# Designing a minibinder against a DUF1858 domain-containing protein

The target was a bacterial DUF1858 domain-containing protein.

Target sequence: MIQIITANKQETTPVPNNEYNITKDTHIGGLLKEYPYLKDFLISLSPKFEKLNSPFFKTMAGVATLEMISARGGFQVLDLIDKIVEEINRKQG

Starting binder: SREERRLIRDLMRALRMLVRFYRYEMLGEEEEEEEEEPITEESMERLGERAERLIKRARRYDNRELRRIIRAMERTVDAMMDAPNN

Modelled complex:
């Protein structure tokens, strides 16, 4: 099972260097509260993430997951998670 | 169970408030009576934080009603994300 190397990459398996427990189901509100610098980082990845600065974002953040915002930004969720983990490692490692 | 029934009630209340915030933001509708919590940056943040905690707890149960309410909240948020940038 773990030997499958195609379409299911990182969907069900632990992500290397994902000690932060960040998954497709991680809520944006909790994520940005823990790592506030990710807001500007995400906006830098795509103009579609500029809604993170919207006044109503604070309510959205409690419901929205990485899966939901990655779909809106045109990212594969696992690619977005990799970028997030890399940025956290850069800032805190 | 009783916790599941409580979660249904609390999630429905959060959904109602989420829809109220959406209508305020998207439609420019005025705030409700003084009995309602005023729409401020603080109350928006509190709703988001509460919704997050409720959804996480609700996901521990295999309960169709809880999933239905969560999907409605997600659809509301999707509509907010589709809104023009202002």
């Amino acid at each position: 099972m773990i030997q499958i190397i195609t379409a299911n990459k990182q969907e069900t398996t632990p992500v290397p260097n994902n000690e932060y427990n960040i998954t497709k189901d991680t809520h944006i509100g909790g994520l940005l509260k823990e790592y506030p610098y990710l807001k500007d980082f995400l906006i830098s990845l795509s103009p579609k993430f500029e809604k993170l600065n919207s006044p109503f974002f604070k309510t959205m953040a409690g419901v929205a997951t990485l899966e939901m915002i990655s779909a809106r930004g045109g990212f594969q969720v696992l690619d977005l998670i990799d970028k997030i983990v890399e940025e956290i490692n850069r800032k805190q490692g | 169970s009783r916790e599941e029934r409580r979660l249904i009630r609390d999630l429905m209340r959060a959904l109602r408030m989420l829809v109220r915030f959406y209508r305020y933001e998207m439609l420019g509708e005025e705030e409700e009576e003084e009995e309602e919590e005023p729409i401020t940056e603080e109350s928006m943040e509190r709703l988001g934080e509460r919704a997050e905690r409720l959804i996480k707890r609700a996901r521990r149960y295999d309960n169709r009603e809880l999933r239905r309410i969560i999907r409605a909240m997600e659809r509301t948020v999707d509509a907010m994300m589709d809104a023009p940038n202002n």

Every structure and outcome here came from computed predictions of the interface, and no affinity was measured.

## 1. Binder positions 47, 73 and 85

We began with p.Leu47Gln + p.Met73Asn + p.Asn85Asp. The binder's Leu47, in helix 2, rested on target Thr59, while in helix 3 Met73 met target Val63 and Asn85 grazed target Lys51. Grafting these substitutions onto the starting binder left its predicted grip about unchanged, so it remained the working design.

Gln47 still reached Thr59, Asn73 only brushed Val63, and Asp85 stayed marginal. Binder Leu18 and Tyr22 picked up target Phe56, perhaps offsetting small losses.

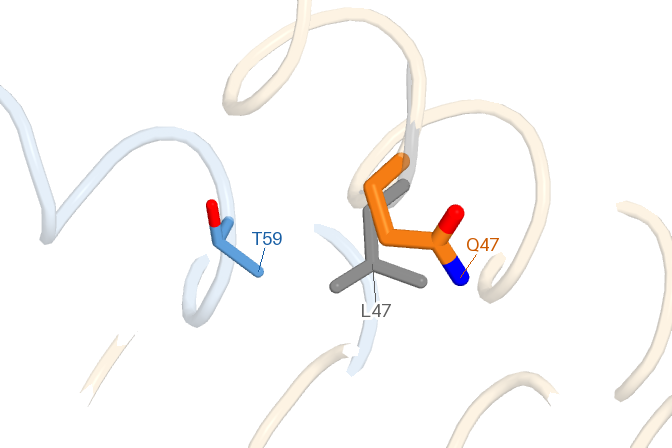
Binder p.Leu47Gln beside target Thr59, with the old side chain gray, the new one orange and target residues blue. Only one of the repeated predictions is pictured each time, with dashes for its possible hydrogen bonds; the text goes by what most predictions agree on, which may be fewer bonds.

## 2. Binder position 81

Next came p.Met81Asp, at a helix 3 methionine that lay against target Arg72. The variant was predicted to bind far worse and was set aside.

Asp81 kept the contact and even added a salt bridge to Arg72. Charge pairing evidently could not replace a long nonpolar side chain here.

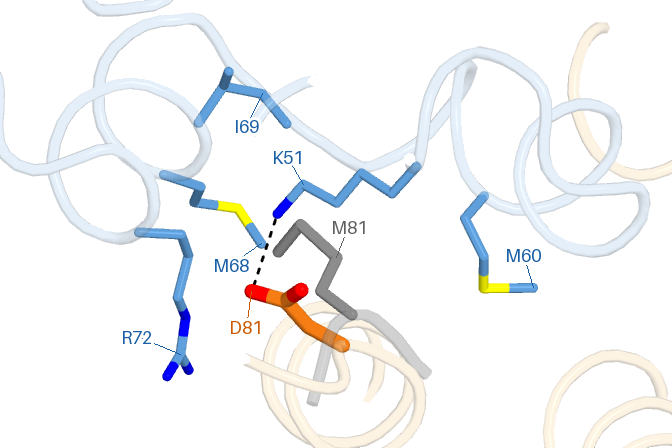
Binder p.Met81Asp with target Lys51, Met60, Met68, Ile69 and Arg72.

## 3. Binder positions 18 and 41

In p.Leu18Ala + p.Glu41Leu, both old residues were peripheral: Leu18 in helix 1 skimmed target Thr59 and Val63, and Glu41 in helix 2 skimmed target Lys58. Given this pair, the model expected greatly diminished binding, and neither was kept.

The binder could no longer be placed reliably. Such light contacts do not explain that, though Leu18 may have supported the binder's own fold.

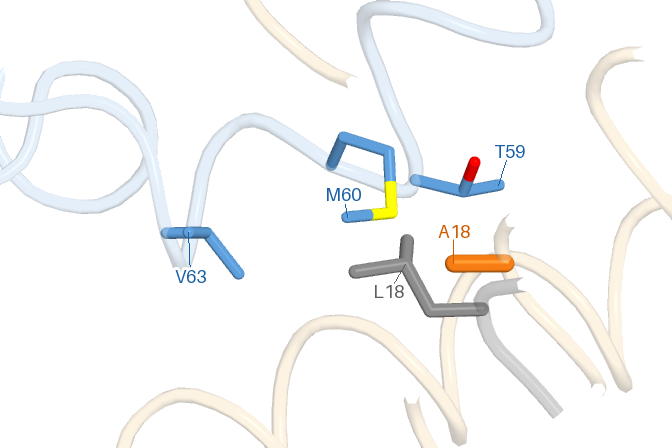
Binder p.Leu18Ala with target Thr59, Met60 and Val63.

## 4. Binder positions 52, 78 and 83

We then had p.Glu52Gln + p.Asp78Gly + p.Ala83Ile. Glu52, in helix 2, touched target His27 and Gly62 and hydrogen-bonded to the backbone of target Gly30. In helix 3, Asp78 formed a salt bridge with target Arg72, and Ala83 made a backbone hydrogen bond to target Lys51. The prediction placed the variant below the working design, which stood.

Ile83 preserved its bond, but Gln52 lost the one to Gly30 and Gly78 gave up the salt bridge. Either loss could have mattered, as could glycine's tendency to destabilize helices.

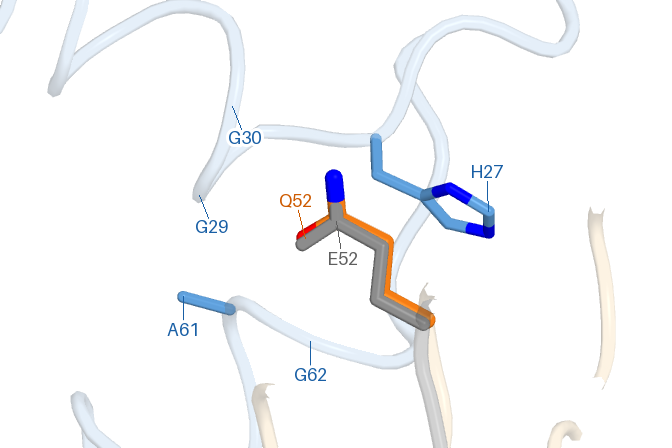
Binder p.Glu52Gln with target His27, Gly30 and Gly62, the old binder laid onto the new pose.

## 5. Binder positions 25 and 49

This step combined p.Glu25Gln + p.Glu49Asp. Glu25 in helix 1 leaned on target Phe56, and Glu49 in helix 2 paired with target Lys33. Adding both improved the predicted grip, and this became the working design.

Both contacts survived, and binder Tyr24 joined in on Phe56. A neutral amide may suit an aromatic neighbor better than a carboxylate does, but the two substitutions were not tested apart.

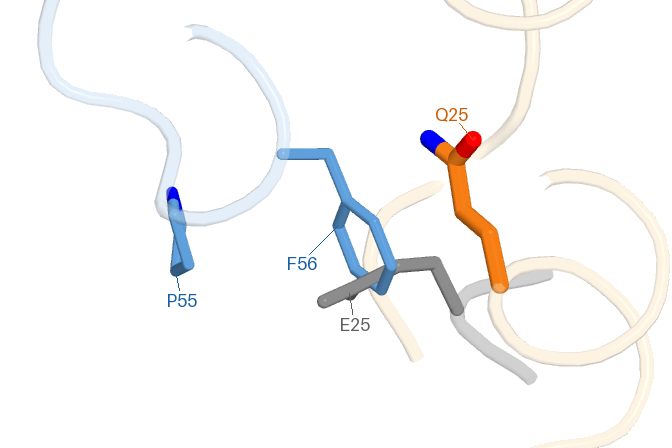
Binder p.Glu25Gln with target Pro55 and Phe56.

## 6. Binder positions 21, 49 and 80

Then came p.Phe21Ser + p.Asp49Ser + p.Met80His. Phe21 in helix 1 covered target Thr59, Asp49 held target Lys33, and Met80 in helix 3 sat against target Phe56 and Met60. This variant was predicted to bind worse and was dropped.

His80 retained both neighbors, whereas the serines hardly reached their partners. Lost nonpolar surface and a lost salt bridge were both plausible causes.

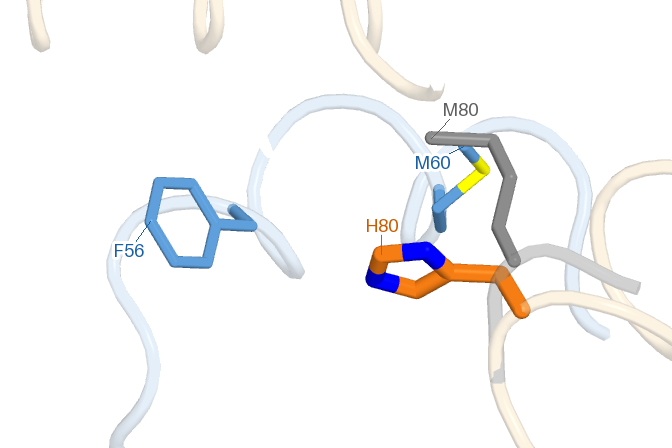
Binder p.Met80His with target Phe56 and Met60.

## 7. Binder position 41

The substitution p.Glu41Met replaced the glutamate that just reached target Lys58. Given this change, the model expected diminished binding, so Glu41 stayed.

Met41 settled against target Pro55, so the new contacts do not explain the decline. An acid near Lys58 may have helped even at a distance.

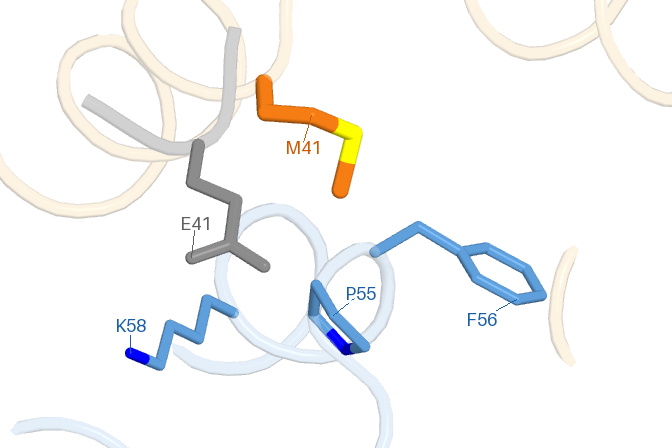
Binder p.Glu41Met with target Pro55, Phe56 and Lys58.

## 8. Binder position 85

Here p.Asn85Asp returned on its own. Asn85, near the binder's C-terminus, now hovered at the edge of target Ser54, Pro55 and Phe56. The variant's predicted binding came out above that of the working design, which it replaced.

Asp85 formed a salt bridge with target Lys51, hydrogen-bonded to Ser54 and lay against Phe56. Since the two side chains are nearly the same size, the charge was the likely benefit. In step 1, amid different residues, the same aspartate had not made that bridge.

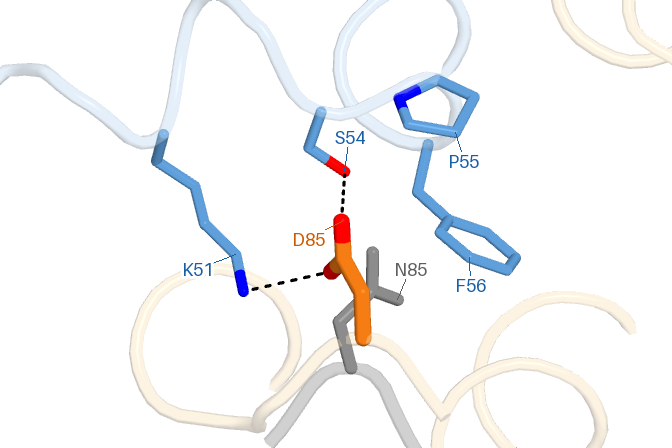
Binder p.Asn85Asp with target Lys51, Ser54, Pro55 and Phe56.

## 9. Binder position 25

With p.Gln25Ile we returned to the glutamine beside target Phe56. Grafting it onto the working design loosened the predicted grip, and Gln25 was retained.

Ile25 still touched Phe56, but binder Asp85 lost target Ser54 and Phe56. The branched side chain may have disturbed the fit around that ring, so greater hydrophobicity alone seemed insufficient.

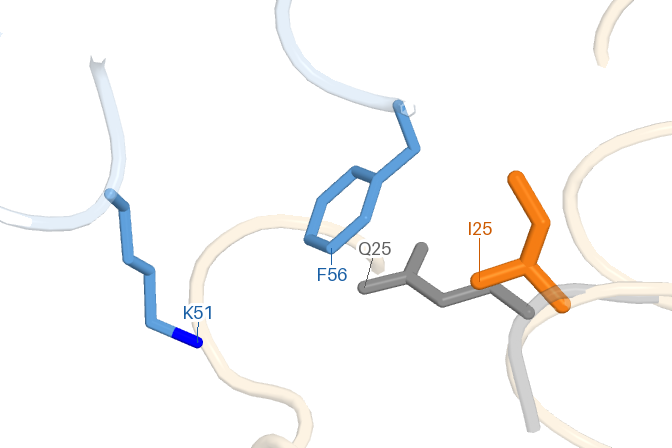
Binder p.Gln25Ile with target Lys51 and Phe56.

## 10. Binder positions 49, 83 and 85

Next was p.Asp49Tyr + p.Ala83Gln + p.Asp85Leu. Asp49 paired with target Lys33, Ala83 bonded through the backbone to target Lys51, and Asp85 engaged target Lys51, Ser54 and Phe56. The variant was predicted to bind far worse and went no further.

Gln83 kept the backbone bond, but Tyr49 merely rested on Lys33 and Leu85 made only glancing contact. Binder Tyr24, Gln25 and Met44 also left Phe56. Removing the acidic partners of both lysines probably contributed.

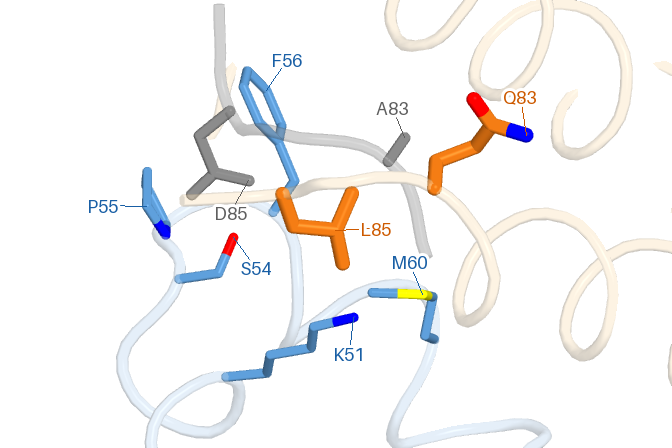
Binder p.Asp85Leu and p.Ala83Gln with target Lys51, Ser54, Phe56 and Met60.

## 11. Binder positions 48, 77 and 81

This step made p.Gly48Lys + p.Val77Thr + p.Met81Arg. Gly48 in helix 2 lay near target Lys58, Thr59 and Gly62. Val77 in helix 3 nestled among target Met60, Val63 and Met68, and Met81 touched target Ile69 and Arg72. Given all three, the model expected much weaker binding, and they were discarded.

No dependable binding geometry emerged. Crowding at position 48, a hydroxyl in a nonpolar patch and repulsion from Arg72 were all possible reasons.

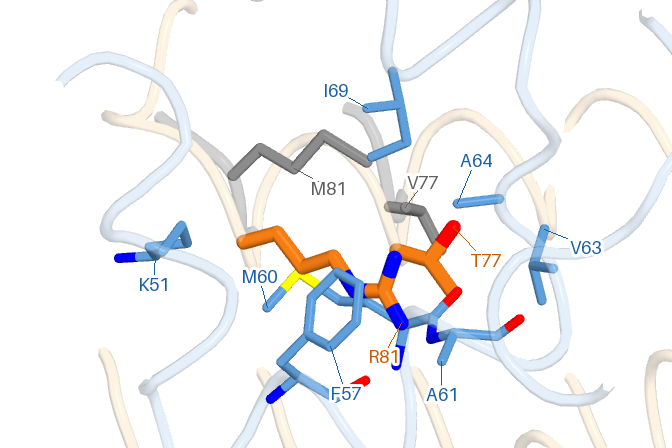
Binder p.Met81Arg and p.Val77Thr with target Met60, Val63 and Ile69, the variant laid onto the earlier design's pose.

## 12. Binder position 81

The substitution p.Met81Glu again replaced the methionine against target Ile69 and Arg72. The prediction put it below the working design, so Met81 remained.

Glu81 made a salt bridge with Arg72 but let go of Ile69. As with aspartate, the ion pair apparently did not repay the cost of putting a charge beside nonpolar target residues.

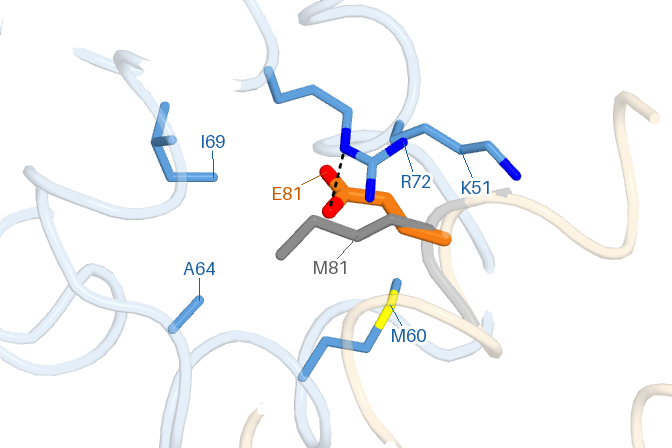
Binder p.Met81Glu with target Met60, Ile69 and Arg72.

## 13. Binder position 81

Then p.Met81Thr put an uncharged residue at the same spot beside target Ile69 and Arg72. It loosened the predicted grip greatly and was not adopted.

Thr81 touched target Met60 instead, and the hydrogen bonds from binder Ala83 and Asp85 disappeared. This suggested that the site needed nonpolar bulk, and that avoiding charge was not enough.

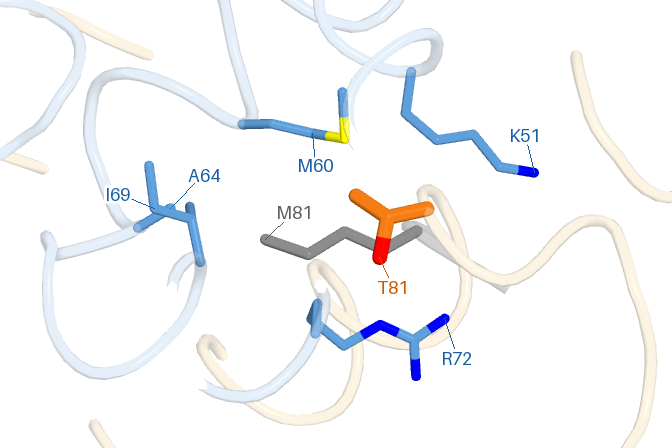
Binder p.Met81Thr with target Lys51, Met60, Ile69 and Arg72.

## 14. Binder position 44

With p.Met44Gly, helix 2 lost a side chain that lay on target Phe56, at a residue that also made a backbone hydrogen bond to target Thr59. The variant was predicted to bind about as well, and the working design was left unchanged.

Gly44 kept the backbone bond. Binder Phe21 and Ile39 moved onto Phe56 as Gln25 and Asp85 left it, and binder Glu45 paired with target Lys58. These rearrangements may have compensated.

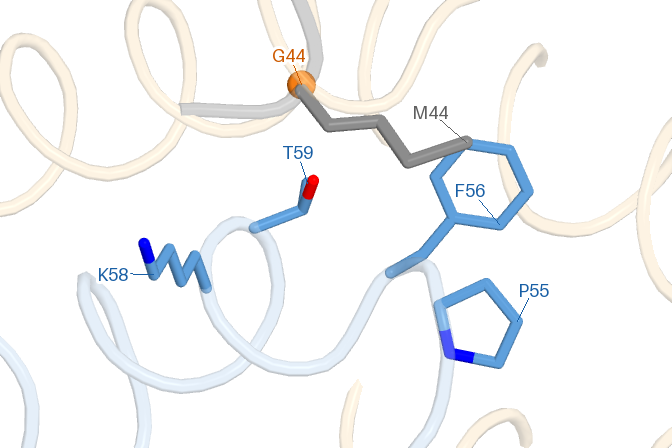
Binder p.Met44Gly with target Pro55, Phe56, Lys58 and Thr59.

## 15. Binder positions 52 and 56

Next came p.Glu52Lys + p.Lys56Arg in helix 2. Both old residues touched target His27, and Glu52 also met target Gly62 and the backbone of target Gly30. Given this pair, the model expected sharply diminished binding, and both were rejected.

Lys52 stayed against His27 and Gly62 without the Gly30 bond, and Arg56 found no lasting partner. Binder Asp49 also lost target Lys33. Charge reversal was a plausible cause, since lysine cannot accept a hydrogen bond as glutamate does, but it was not isolated.

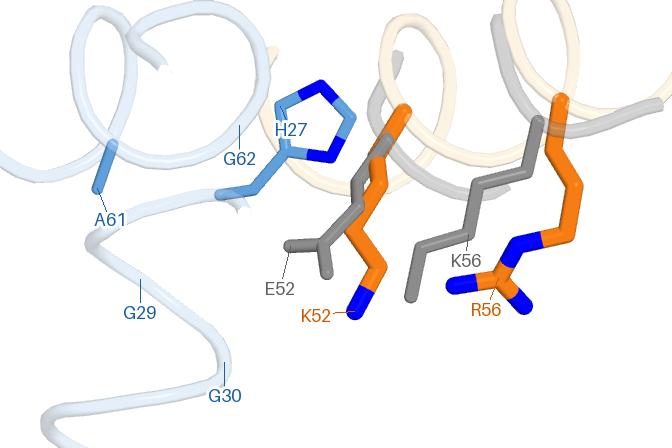
Binder p.Glu52Lys and p.Lys56Arg with target His27, Gly30 and Gly62.

## 16. Binder position 82

The substitution p.Asp82Trp replaced a helix 3 aspartate that was salt-bridged to target Arg72. Its predicted binding fell far below that of the working design, so Asp82 stayed.

Trp82 lay against Arg72 without the ion pair, and farther away binder Glu52 lost its hydrogen bond to target Gly30. The position seemed to need the charge, or to lack room for so large a ring.

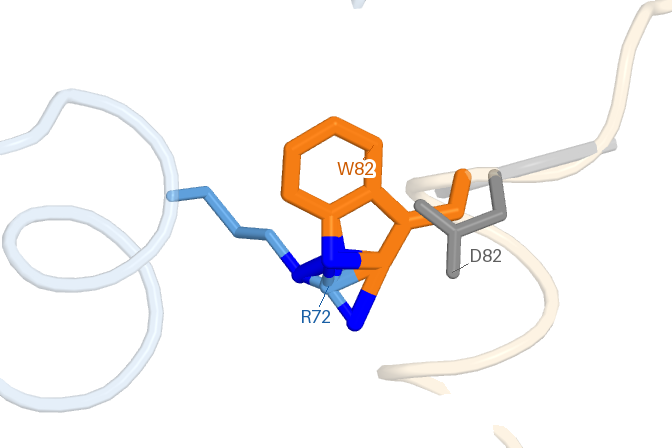
Binder p.Asp82Trp with target Arg72.

## 17. Binder position 80

In p.Met80Arg, the old methionine rested against target Met60. Grafting in the arginine weakened the predicted grip severely, and it was not kept.

Arg80 still reached Met60 but brought its positive charge close to target Lys51, while binder Asp85 lost target Ser54 and Phe56. Repulsion was a likely explanation.

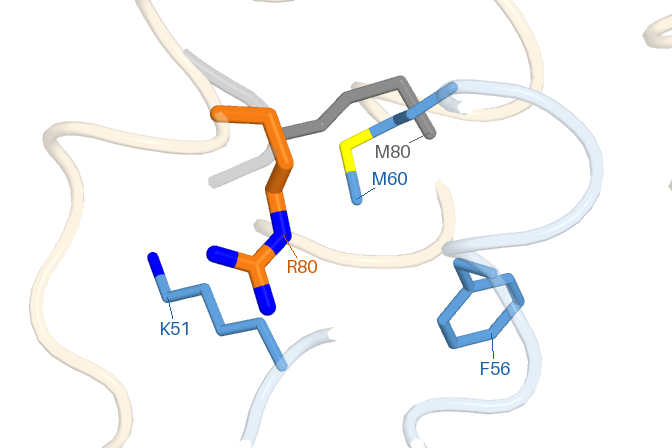
Binder p.Met80Arg with target Lys51, Phe56 and Met60.

## 18. Binder positions 21, 81 and 84

We then had p.Phe21Leu + p.Met81Phe + p.Pro84Leu. Phe21 covered target Thr59, Met81 met target Ile69 and Arg72, and Pro84, late in helix 3, only brushed target Lys51. The variant was predicted to bind better and became the working design.

Leu21 spanned target Phe56 and Thr59. Phe81 reached target Phe57, Met60, Ala64 and Arg72, and Leu84 lay along target Lys51, Ser54 and Met60. Binder Asp85 added a salt bridge to Arg72, although it and Ala83 lost their hydrogen bonds. Fuller nonpolar coverage around Met60 probably helped, but no single substitution could be credited.

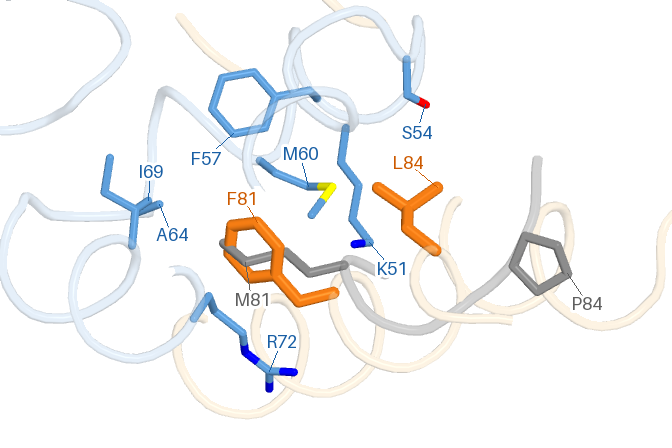
Binder p.Met81Phe and p.Pro84Leu with target Lys51, Ser54, Phe57, Met60, Ala64 and Arg72.

## 19. Binder positions 21 and 85

This step made p.Leu21Ala + p.Asp85Asn. Leu21 touched target Phe56 and Thr59, and Asp85 bridged target Lys51 and Arg72. Given the pair, the model expected far weaker binding, and neither was carried forward.

Ala21 no longer held any contact, and Asn85 only skimmed the two basic residues. Both losses could have contributed, and the second agreed with step 8.

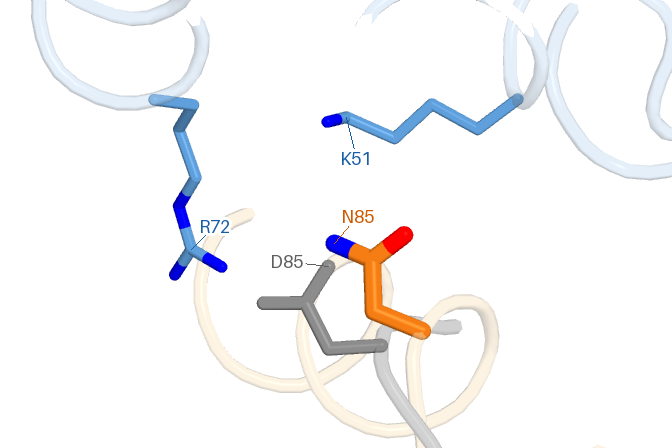
Binder p.Asp85Asn with target Lys51 and Arg72.

## What the predictions favored

The best design overall came from step 18 and carried p.Phe21Leu + p.Glu25Gln + p.Glu49Asp + p.Met81Phe + p.Pro84Leu + p.Asn85Asp. Its interface was modelled confidently, and it was predicted to bind far better than the starting binder.

Final binder: SREERRLIRDLMRALRMLVRLYRYQMLGEEEEEEEEEPITEESMERLGDRAERLIKRARRYDNRELRRIIRAMERTVDAMFDALDN

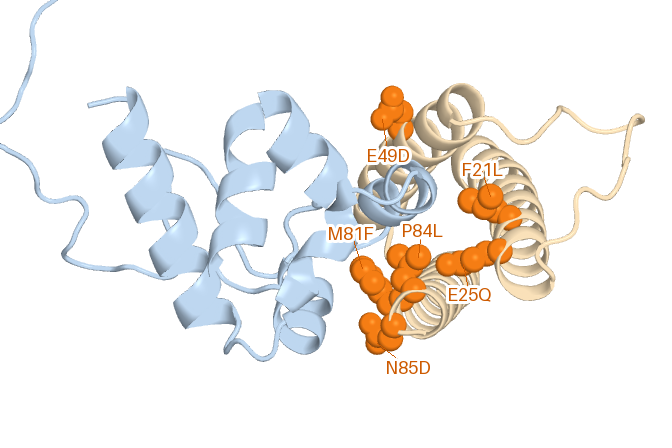
The whole final complex, with the target pale blue, the binder pale orange and the side chains that differ from the start as orange spheres.

The predictions favored a nonpolar center bordered by acids. On the binder's helix 3, Val77, Met80, Phe81 and Leu84 surrounded target Met60, and position 81 did best with a large hydrophobic side chain. On helix 1, Leu21, Tyr24 and Gln25 covered target Phe56. Designs with leucine or phenylalanine at position 21 fared better than those with small residues, though always alongside other substitutions.

Around this center, the favored designs placed binder Asp82 and Asp85 against the target's basic residues, with Asp78 and Asp82 at Arg72 and Asp85 reaching both Arg72 and Lys51. Single substitutions supported the aspartates at 82 and 85 and the glutamate at 41. Evidence for binder Asp78, for Asp49 facing target Lys33 and for Glu52 at the target's Gly30 backbone came only from combinations. Binder positions 44, 47 and 73 appeared more tolerant.

The predictions argued against charged or small polar residues at binder position 81, positive charge at 80, isoleucine at 25, and trading the bordering acids for hydrophobic residues. An added salt bridge was no help when it displaced nonpolar bulk from the center.